# Shaping a minibinder for a Naegleria CHCH domain

Let's begin with a phenylalanine. It sat on one of the target's helices, offering its flat, greasy ring to several binder side chains at once. The target was a CHCH domain-containing protein from Naegleria, possibly just one domain of it.

Target sequence: MASQEFSIDSSAVIAALAPGLLTKCKPENEAFLQCKSKSDNPEDCLKESINCRKCAFGLATEYLNSPCQQKFSSLVDCLRTREYDYKDCYDQRVSFEACAHHSLGVNFRPPVNPKIE

Our starting minibinder, 93 residues long: SEFDKIIEIVKNPNLSAEDRKEIAKFKDKLSPVVEKFKKKLPNSASVEFFQLLIYMSMLIFALQTGSGSAKDREKLIELLKDAKKQYEKLKSQ

Folding the sequences together gives this model.
Amino acid sequence: MASQEFSIDSSAVIAALAPGLLTKCKPENEAFLQCKSKSDNPEDCLKESINCRKCAFGLATEYLNSPCQQKFSSLVDCLRTREYDYKDCYDQRVSFEACAHHSLGVNFRPPVNPKIE
Amino acid sequence: SEFDKIIEIVKNPNLSAEDRKEIAKFKDKLSPVVEKFKKKLPNSASVEFFQLLIYMSMLIFALQTGSGSAKDREKLIELLKDAKKQYEKLKSQ
């Protein structure tokens, strides 16, 4: 059931969250980047970092409490075992994103995979 | 260092497919570094390193999938330099 009850701190979970976070949490992410452009001191941007974490945690919680839980877990597992290569996990990513869009209304950037060469 | 290698790759505006793979593999290498930082840092620095990982993952995703911009590249370089600086501080304990 809950193979991954929850760990937002996992690098694999963060990698699975990244495509959704590009469209969700934009105000929080922009505030953090603006703060970092002005300061090297971690304590100067702590509030912005906490706000980003809260937003990311909320998105992960939505995924895990939704019909897309298993697809999210499969994407996490794929990213962990395939060295975080999103191209190797394309099927898992598209399957999860379709579910999350239909079930939760999450908007993702269109799947664009151009080879620039 | 691994940070320096990736910074030099990202500076090149004409990233090859192999360069994009190297960037993706570097993201995989960040996870152990972040876990070490979480164990050794005060809470505020640990929270910030967690957020740097999140943002680097977002930028790496954008660059790896071809949706990244020159501005995203510049942001990733700045974040990599910041992460390197904090890593060097931790090495001095």
């Amino acid at each position: 059931m809950a193979s991954q009850e929850f760990s937002i701190d996992s690098s694999a979970v963060i990698a699975a969250l990244a495509p959704g976070l590009l469209t969700k949490c934009k105000p929080e992410n922009e505030a953090f980047l603006q703060c970092k452009s002005k300061s090297d001191n971690p304590e100067d941007c702590l509030k912005e970092s906490i706000n980003c974490r809260k937003c990311a945690f909320g998105l992960a919680t939505e995924y895990l409490n939704s019909p897309c839980q298993q697809k999210f877990s499969s994407l996490v597992d794929c990213l962990r075992t395939r060295e975080y290569d999103y191209k190797d996990c394309y099927d898992q990513r598209v399957s999860f994103e379709a579910c999350a869009h239909h079930s939760l209304g999450v908007n993702f950037r269109p799947p664009v995979n151009p080879k620039i060469e | 260092s691994e940070f320096d290698k990736i910074i030099e790759i990202v500076k090149n505006p004409n990233l090859s497919a192999e360069d994009r793979k190297e960037i993706a593999k570097f993201k995989d290498k960040l996870s152990p570094v972040v876990e070490k930082f979480k164990k050794k840092l005060p809470n505020s620095a640990s929270v910030e390193f967690f957020q740097l990982l999140i943002y680097m993952s977002m930028l790496i995703f954008a660059l790896q999938t071809g949706s990244g911009s020159a501005k995203d590249r510049e942001k990733l370089i700045e974040l990599l330099k910041d992460a390197k600086k904090q890593y060097e501080k931790l090495k001095s304990q």

That ring was the target's Phe32. The binder's helix 3 lay across it, with helices 2 and 4 touching the target too. Every structure you'll hear about was computed, and each edit's effect was judged from a model's prediction for the interface, with nothing measured. Edited residues always belong to the binder, and each round started from the best design so far.

## Helix 2 and the middle of helix 3

We began in helix 2 with Glu18→Leu, and predicted affinity stayed about level. Neither side chain made steady contact with the target, so trading charge for grease probably had little to act on. The starting design stayed in place.

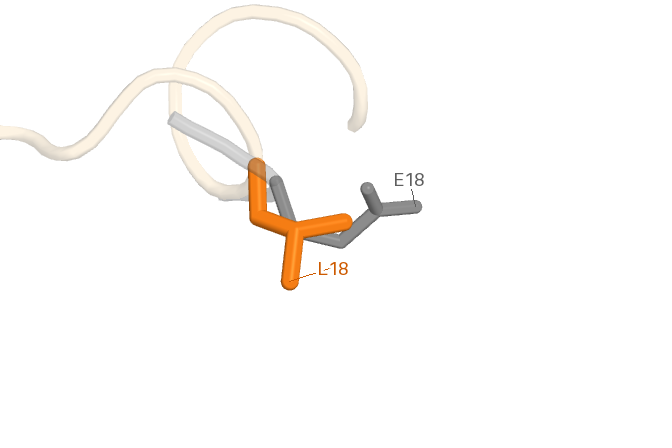
Glu18→Leu, with the old side chain gray and the new one orange; target residues, blue in these close-ups, are too distant to be drawn here. Dashes in these pictures mark polar contacts in a single prediction; the text counts only contacts that most of the models share.

Round two, Met58→Ala in helix 3, was predicted to strengthen binding greatly and became the best design so far. Methionine had touched the target's Ala18, Leu21, Leu22 and Asn29; alanine kept just Ala18 and Leu22. Meanwhile, the binder's Glu48 gained hydrogen bonds to the backbone of the target's Cys45 and Leu46. Why would less side chain help? Perhaps methionine was too bulky for the helix to settle comfortably.

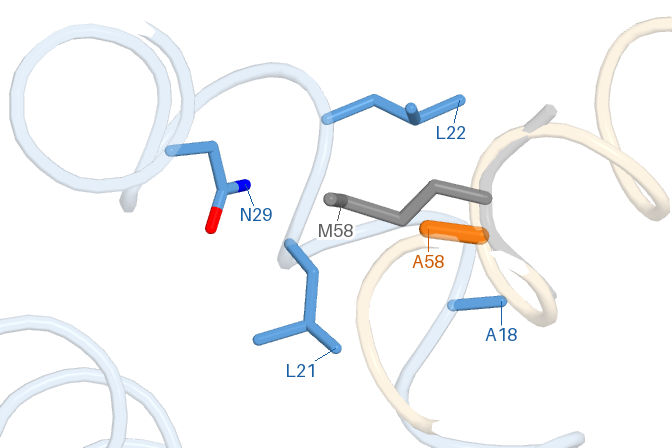
Met58→Ala beside the target's Ala18, Leu21, Leu22 and Asn29.

With Ala58→Asn/Ala62→Gly, predicted affinity fell, and both alanines stayed. Asn58 lost the target's Ala18, Gly62 lost a faint touch on its Leu22 and Arg109, and the binder shifted position. A polar amide suits a greasy patch poorly, and glycine tends to loosen a helix, so either could have been responsible.

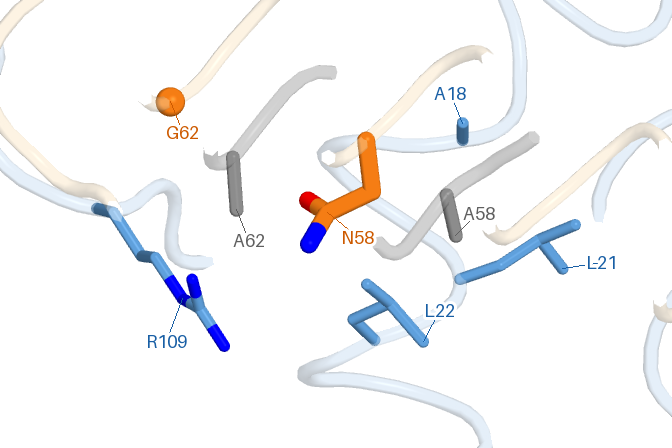
Ala58→Asn/Ala62→Gly with the target's Ala18, Leu21, Leu22 and Arg109.

Glu48→Asp, earlier in helix 3, made little difference to predicted binding and wasn't adopted. The shorter acid gave up the backbone hydrogen bonds to the target's Cys45 and Leu46, but packed against its Phe32 and kept the salt bridge to its Lys36. That suggests charge mattered more here than exact reach.

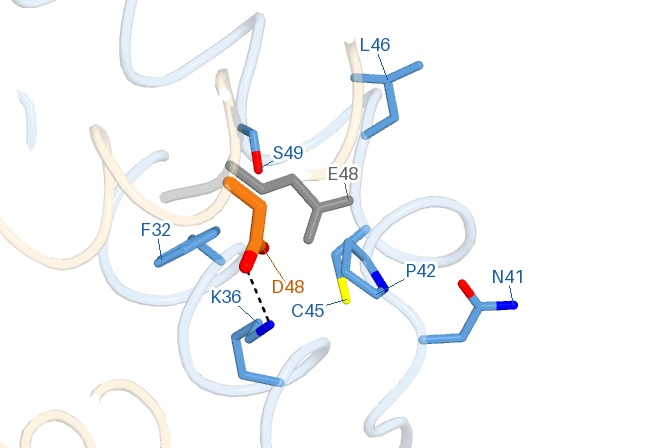
Glu48→Asp among the target's Phe32, Lys36, Pro42, Cys45, Leu46 and Ser49.

## Around the target's Phe32, Asp9 and Tyr86

Round five brought Leu52→Trp/Phe61→His, both in helix 3. By the model, this design was far less likely to bind, and it was dropped. Tryptophan still met the target's Phe32, as leucine had. Histidine held the target's Ala18, Pro19 and Tyr86 but let go of Leu22 and Arg93. A smaller, more polar ring may have covered that patch poorly, though tryptophan's bulk could also have hurt.

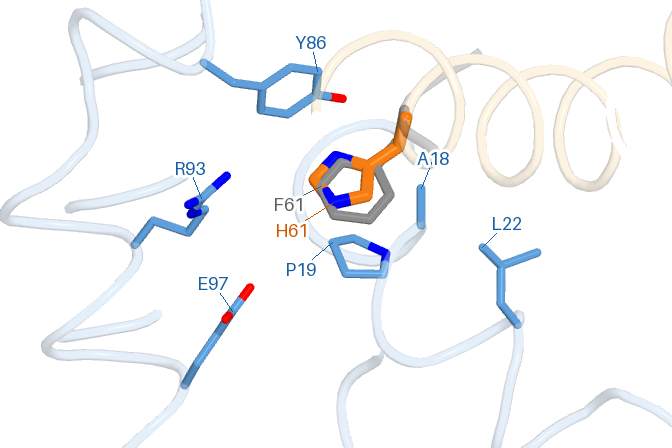
Phe61→His with the target's Ala18, Pro19, Leu22, Tyr86 and Arg93.

Next came Lys38→Arg/Asp72→Asn, in helices 2 and 4, and predicted affinity plunged. Lys38 had formed a salt bridge with the target's Asp9, and Asp72 with its Arg109. Arginine preserves a charge while asparagine removes one, but the model couldn't place this binder reliably, so there were no new contacts to interpret. Both original residues stayed.

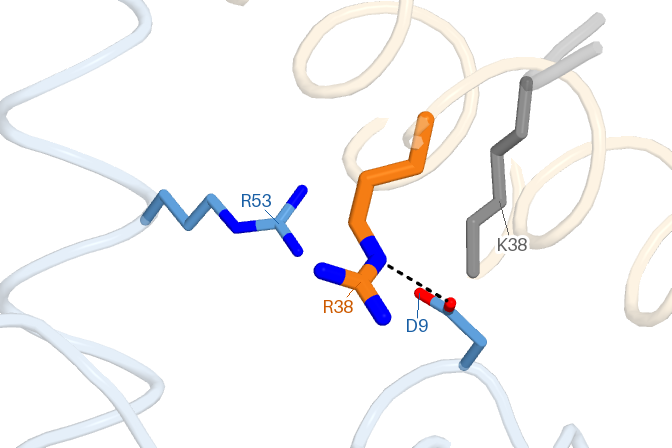
Lys38→Arg near the target's Asp9 and Arg53.

Gln51→Leu, in helix 3, was predicted to weaken binding severely, so glutamine remained. Both side chains packed against the target's Phe32, Ser49 and Cys52, although the binder's neighboring Ser44 and Val47 slipped off the target's Leu46. Those contacts hardly explain such a large loss. Possibly the spot needed glutamine's slender shape and polar tip together.

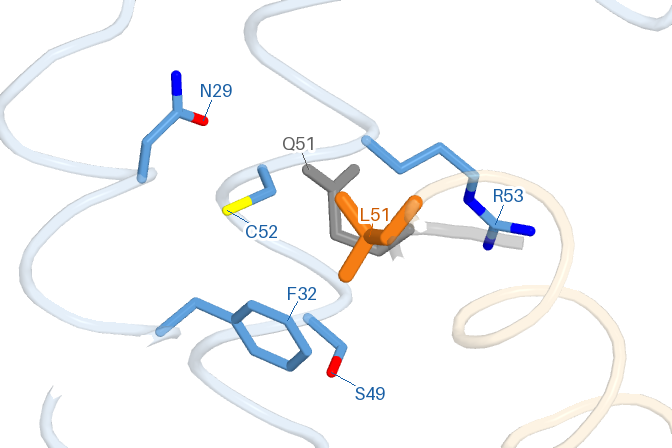
Gln51→Leu amid the target's Asn29, Phe32, Ser49, Cys52 and Arg53.

Round eight combined Leu52→Ile/Gln64→Arg/Thr65→Ser, all in helix 3, and the result was much less likely to bind, by the model. Position 52 still touched the target's Phe32, and position 64 its Tyr86. Serine, lacking threonine's methyl group, lost its own contact with Tyr86. That was a plausible cost, but we couldn't separate the three edits, and none was kept.

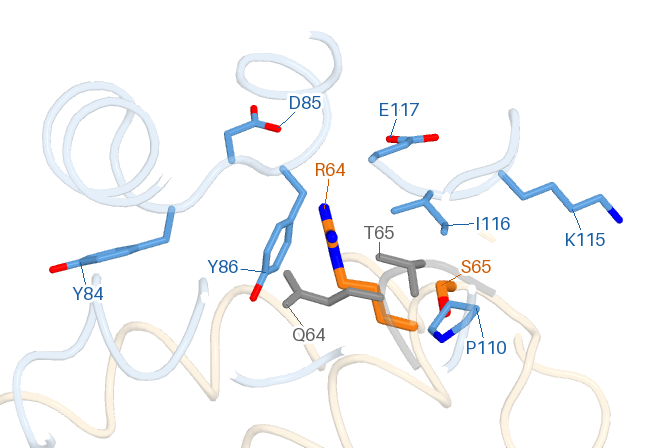
Gln64→Arg/Thr65→Ser near the target's Tyr84, Asp85 and Tyr86.

For Thr65→Ile/Ser67→Met, at the end of helix 3 and in the following loop, predicted affinity fell steeply. Isoleucine added the target's Pro19 and Arg93 to the existing Tyr86 contact. Methionine packed on the target's Pro19 and Arg109, but the backbone hydrogen bond from position 67 to Arg109 disappeared. The extra grease may not have made up for the lost polar groups. We moved on without either edit.

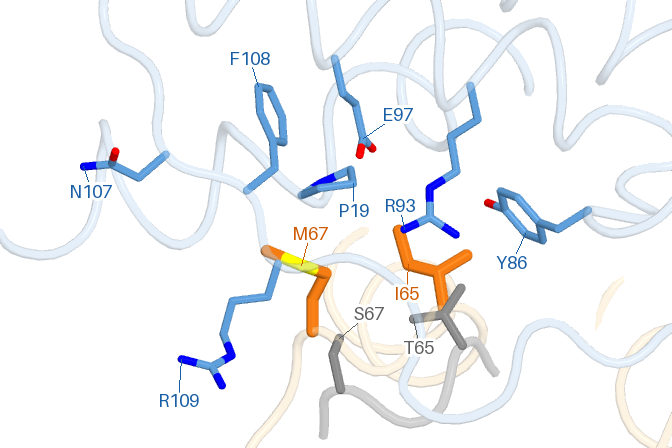
Thr65→Ile/Ser67→Met with the target's Pro19, Tyr86, Arg93 and Arg109.

Then Phe61→Leu was tried alone, and was predicted to weaken binding sharply. Like histidine, leucine reached the target's Ala18, Pro19 and Tyr86 while missing Leu22 and Arg93. Being hydrophobic apparently wasn't enough; this patch seemed to need phenylalanine's broad ring, which stayed.

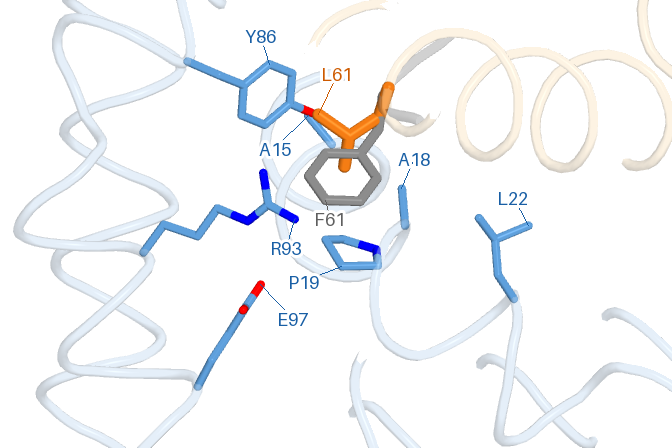
Phe61→Leu facing the target's Ala15, Ala18, Pro19, Leu22, Tyr86 and Arg93.

## Near the target's Ile14 and Leu33

In round eleven, Ile54→Leu/Gln64→Asn/Asp82→Leu raised predicted affinity, and all three edits went forward. Leu54 kept the target's Ile14 and also reached its Leu21, while the shorter Asn64 only grazed its Tyr86. In helix 4, Asp82 had sat near the target's Asp40, negative beside negative; leucine removed that pairing and lay against the target's Lys36. Better packing and less repulsion were both reasonable explanations, and this round couldn't distinguish them.

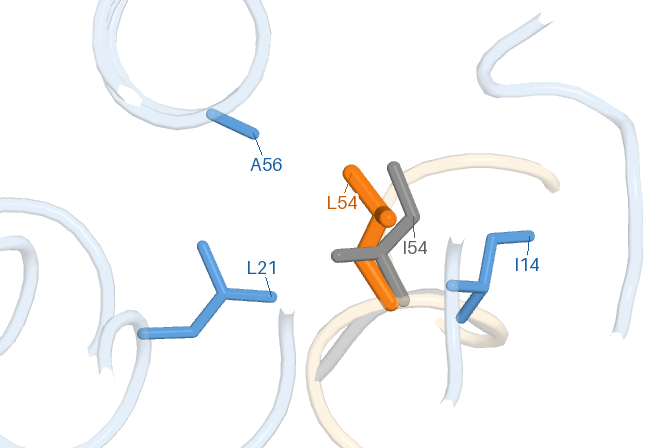
Ile54→Leu beside the target's Ile14, Leu21 and Ala56.

Leu53→Phe/Glu78→Lys made binding more likely, by the model, and gave us a new best design so far. In helix 3, phenylalanine took over leucine's contact with the target's Ile14. In helix 4, Glu78 had rested on the target's Leu33, whereas lysine found no steady partner. The larger ring might have covered Ile14 better, but the contacts offered no clear explanation; several nearby ones even disappeared.

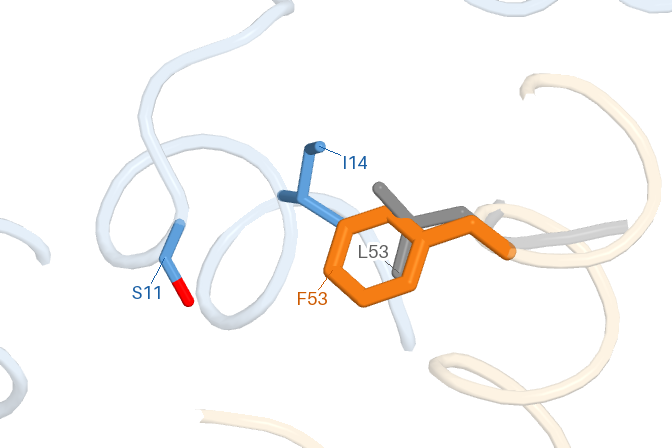
Leu53→Phe next to the target's Ser11 and Ile14.

Tyr55→Phe/Ser67→Leu was predicted to weaken binding and was set aside. Without its hydroxyl, the ring at position 55 in helix 3 added the target's Phe32 and Leu33 to its Asn29 contact. Leu67 kept the backbone hydrogen bond to the target's Arg109 and packed against it too. So the contacts didn't account for the loss, though both edits removed a hydroxyl that may have suited its surroundings.

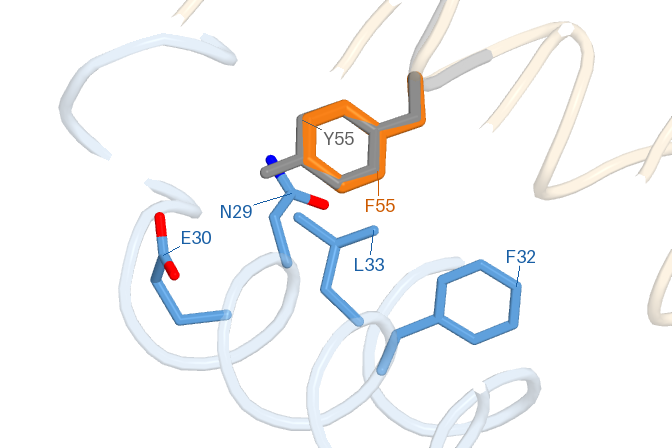
Tyr55→Phe with the target's Asn29, Glu30, Phe32 and Leu33.

## Beside the target's Asn29 and Lys36

Round fourteen was Gln51→Tyr, and predicted affinity dropped a long way. By now, glutamine was hydrogen bonding to the target's Asn29. Tyrosine preserved that bond and the packing on the target's Phe32 and Cys52, but lost Ser49. Further along, the binder's Phe61 came off the target's Leu22. A rigid ring may have nudged the helix out of place, and we stayed with glutamine.

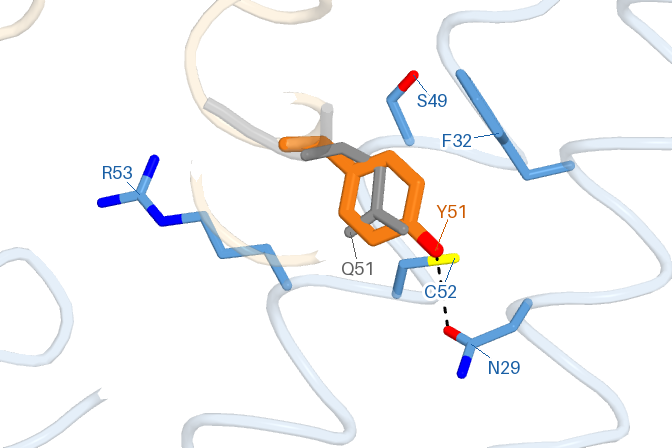
Gln51→Tyr among the target's Asn29, Phe32, Ser49, Cys52 and Arg53.

Glu48→Thr/Lys85→Asn left the design less likely to bind, by the model, and wasn't carried forward. Thr48 hydrogen bonded to the backbone of the target's Pro42 but gave up the salt bridge to its Lys36. In helix 4, Asn85 lost lysine's bridge to the target's Asp40. Since aspartate had been tolerated at 48, lost charge pairing was a sensible suspect, at either position or both.

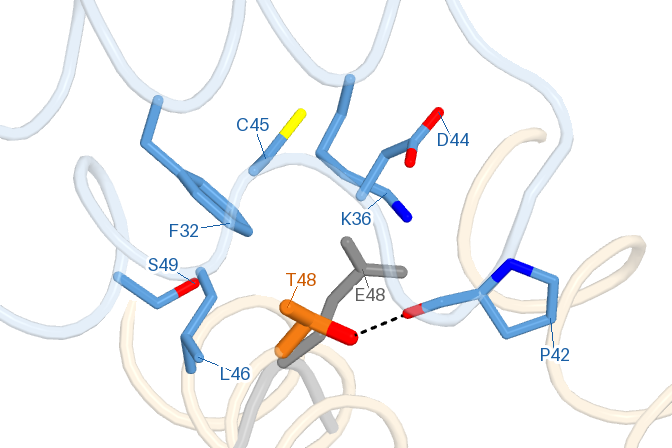
Glu48→Thr with the target's Phe32, Lys36, Pro42, Asp44, Cys45 and Leu46.

With Gln51→His, the model predicted much weaker binding, and glutamine again stayed. Histidine behaved like tyrosine, keeping the target's Asn29, Phe32 and Cys52 but losing Ser49, while the binder's Phe61 left the target's Leu22. Leucine had lacked a polar tip, and these rings lacked flexibility, so I'd infer that this position needed both.

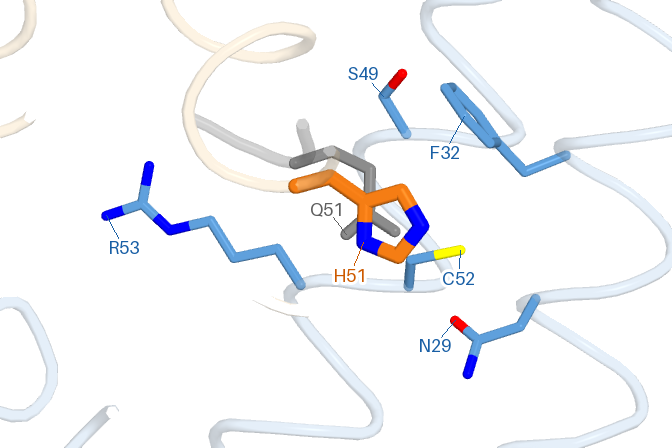
Gln51→His amid the target's Asn29, Phe32, Ser49, Cys52 and Arg53.

## Facing the target's Leu22 and Arg109

Round seventeen, Leu59→Gln/Ala62→Glu in helix 3, was predicted to strengthen binding and became the best design so far. Position 59 only brushed the target's Leu22, before and after. Ala62 had scarcely reached the target's Leu22 and Arg109, but glutamate packed against the first and formed a salt bridge with the second. The binder's Lys21 also gained a bridge to the target's Asp85. Glutamate's greasy stem and charged tip looked well matched to its neighbors, though it was never tested alone.

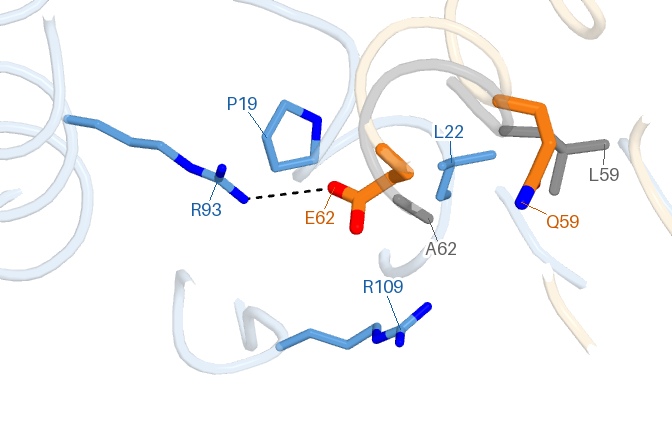
Leu59→Gln/Ala62→Glu with the target's Pro19, Leu22, Arg93 and Arg109.

Under Ser31→Ile/Glu62→Asp/Thr65→Ser, predicted affinity fell heavily, and the edits were discarded. In helix 2, serine had skimmed the target's Asp9, and isoleucine packed on its Ser11 instead. Asp62 retained glutamate's partners. Ser65 kept a hydrogen bond to the target's Arg93 but lost packing on Tyr86 and Lys87, and the binder's Lys21 lost its new bridge. Threonine's missing methyl was again a suspect, without proof.

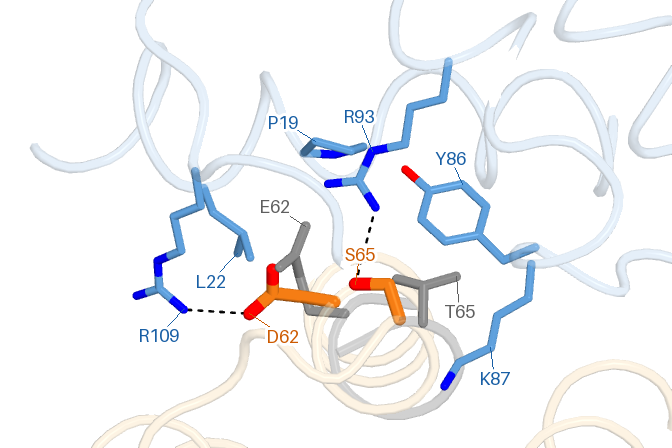
Glu62→Asp/Thr65→Ser with the target's Pro19, Leu22, Tyr86, Lys87, Arg93 and Arg109.

## The whole interface

The best design overall came from round seventeen and carried Leu53→Phe/Ile54→Leu/Met58→Ala/Leu59→Gln/Ala62→Glu/Gln64→Asn/Glu78→Lys/Asp82→Leu. It was predicted to bind far more strongly than the start, and the model was confident about its interface.

Final sequence: SEFDKIIEIVKNPNLSAEDRKEIAKFKDKLSPVVEKFKKKLPNSASVEFFQLFLYMSAQIFELNTGSGSAKDREKLIKLLKLAKKQYEKLKSQ

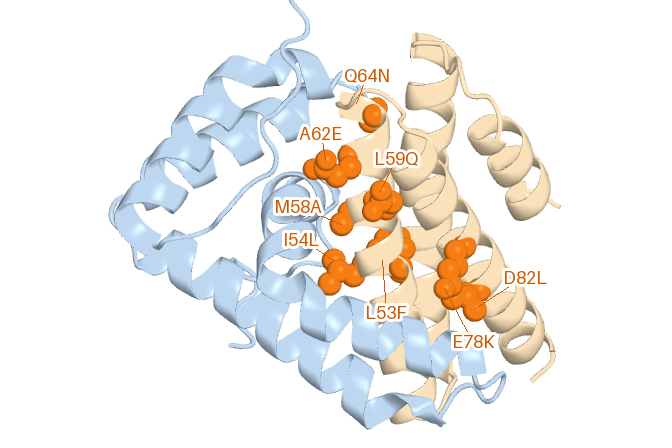
The final complex, with the target pale blue, the binder pale orange and side chains that differ from the start as orange spheres.

So what did this target want? The predictions favored an interface carried by helix 3, with each side chain sized to its spot. The clearest evidence came from single edits: a small alanine at 58 against the target's Ala18 and Leu22, a broad phenylalanine at 61 over its Pro19 and Tyr86, and a flexible, polar glutamine at 51 beside its Phe32. Grouped edits gave softer support to hydrophobic Phe53 and Leu54 on the target's Ile14, and to keeping the binder's Leu52, Tyr55, Thr65 and Ser67.

Around that core, the predictions favored complementary charges: an acid at 48 for the target's Lys36, Glu62 and Asp72 for its Arg109, and lysines at 38 and 85 for its Asp9 and Asp40. Most of those assignments also rested on grouped edits, as did the preference for an uncharged residue at 82, near the target's Asp40.

Finally, the predictions argued against methionine's bulk at 58, a smaller side chain at 61, leucine or a ring at 51, and giving up salt bridges. They also warned against adding grease merely to touch more of the target, since the largest predicted gain came from making a side chain smaller.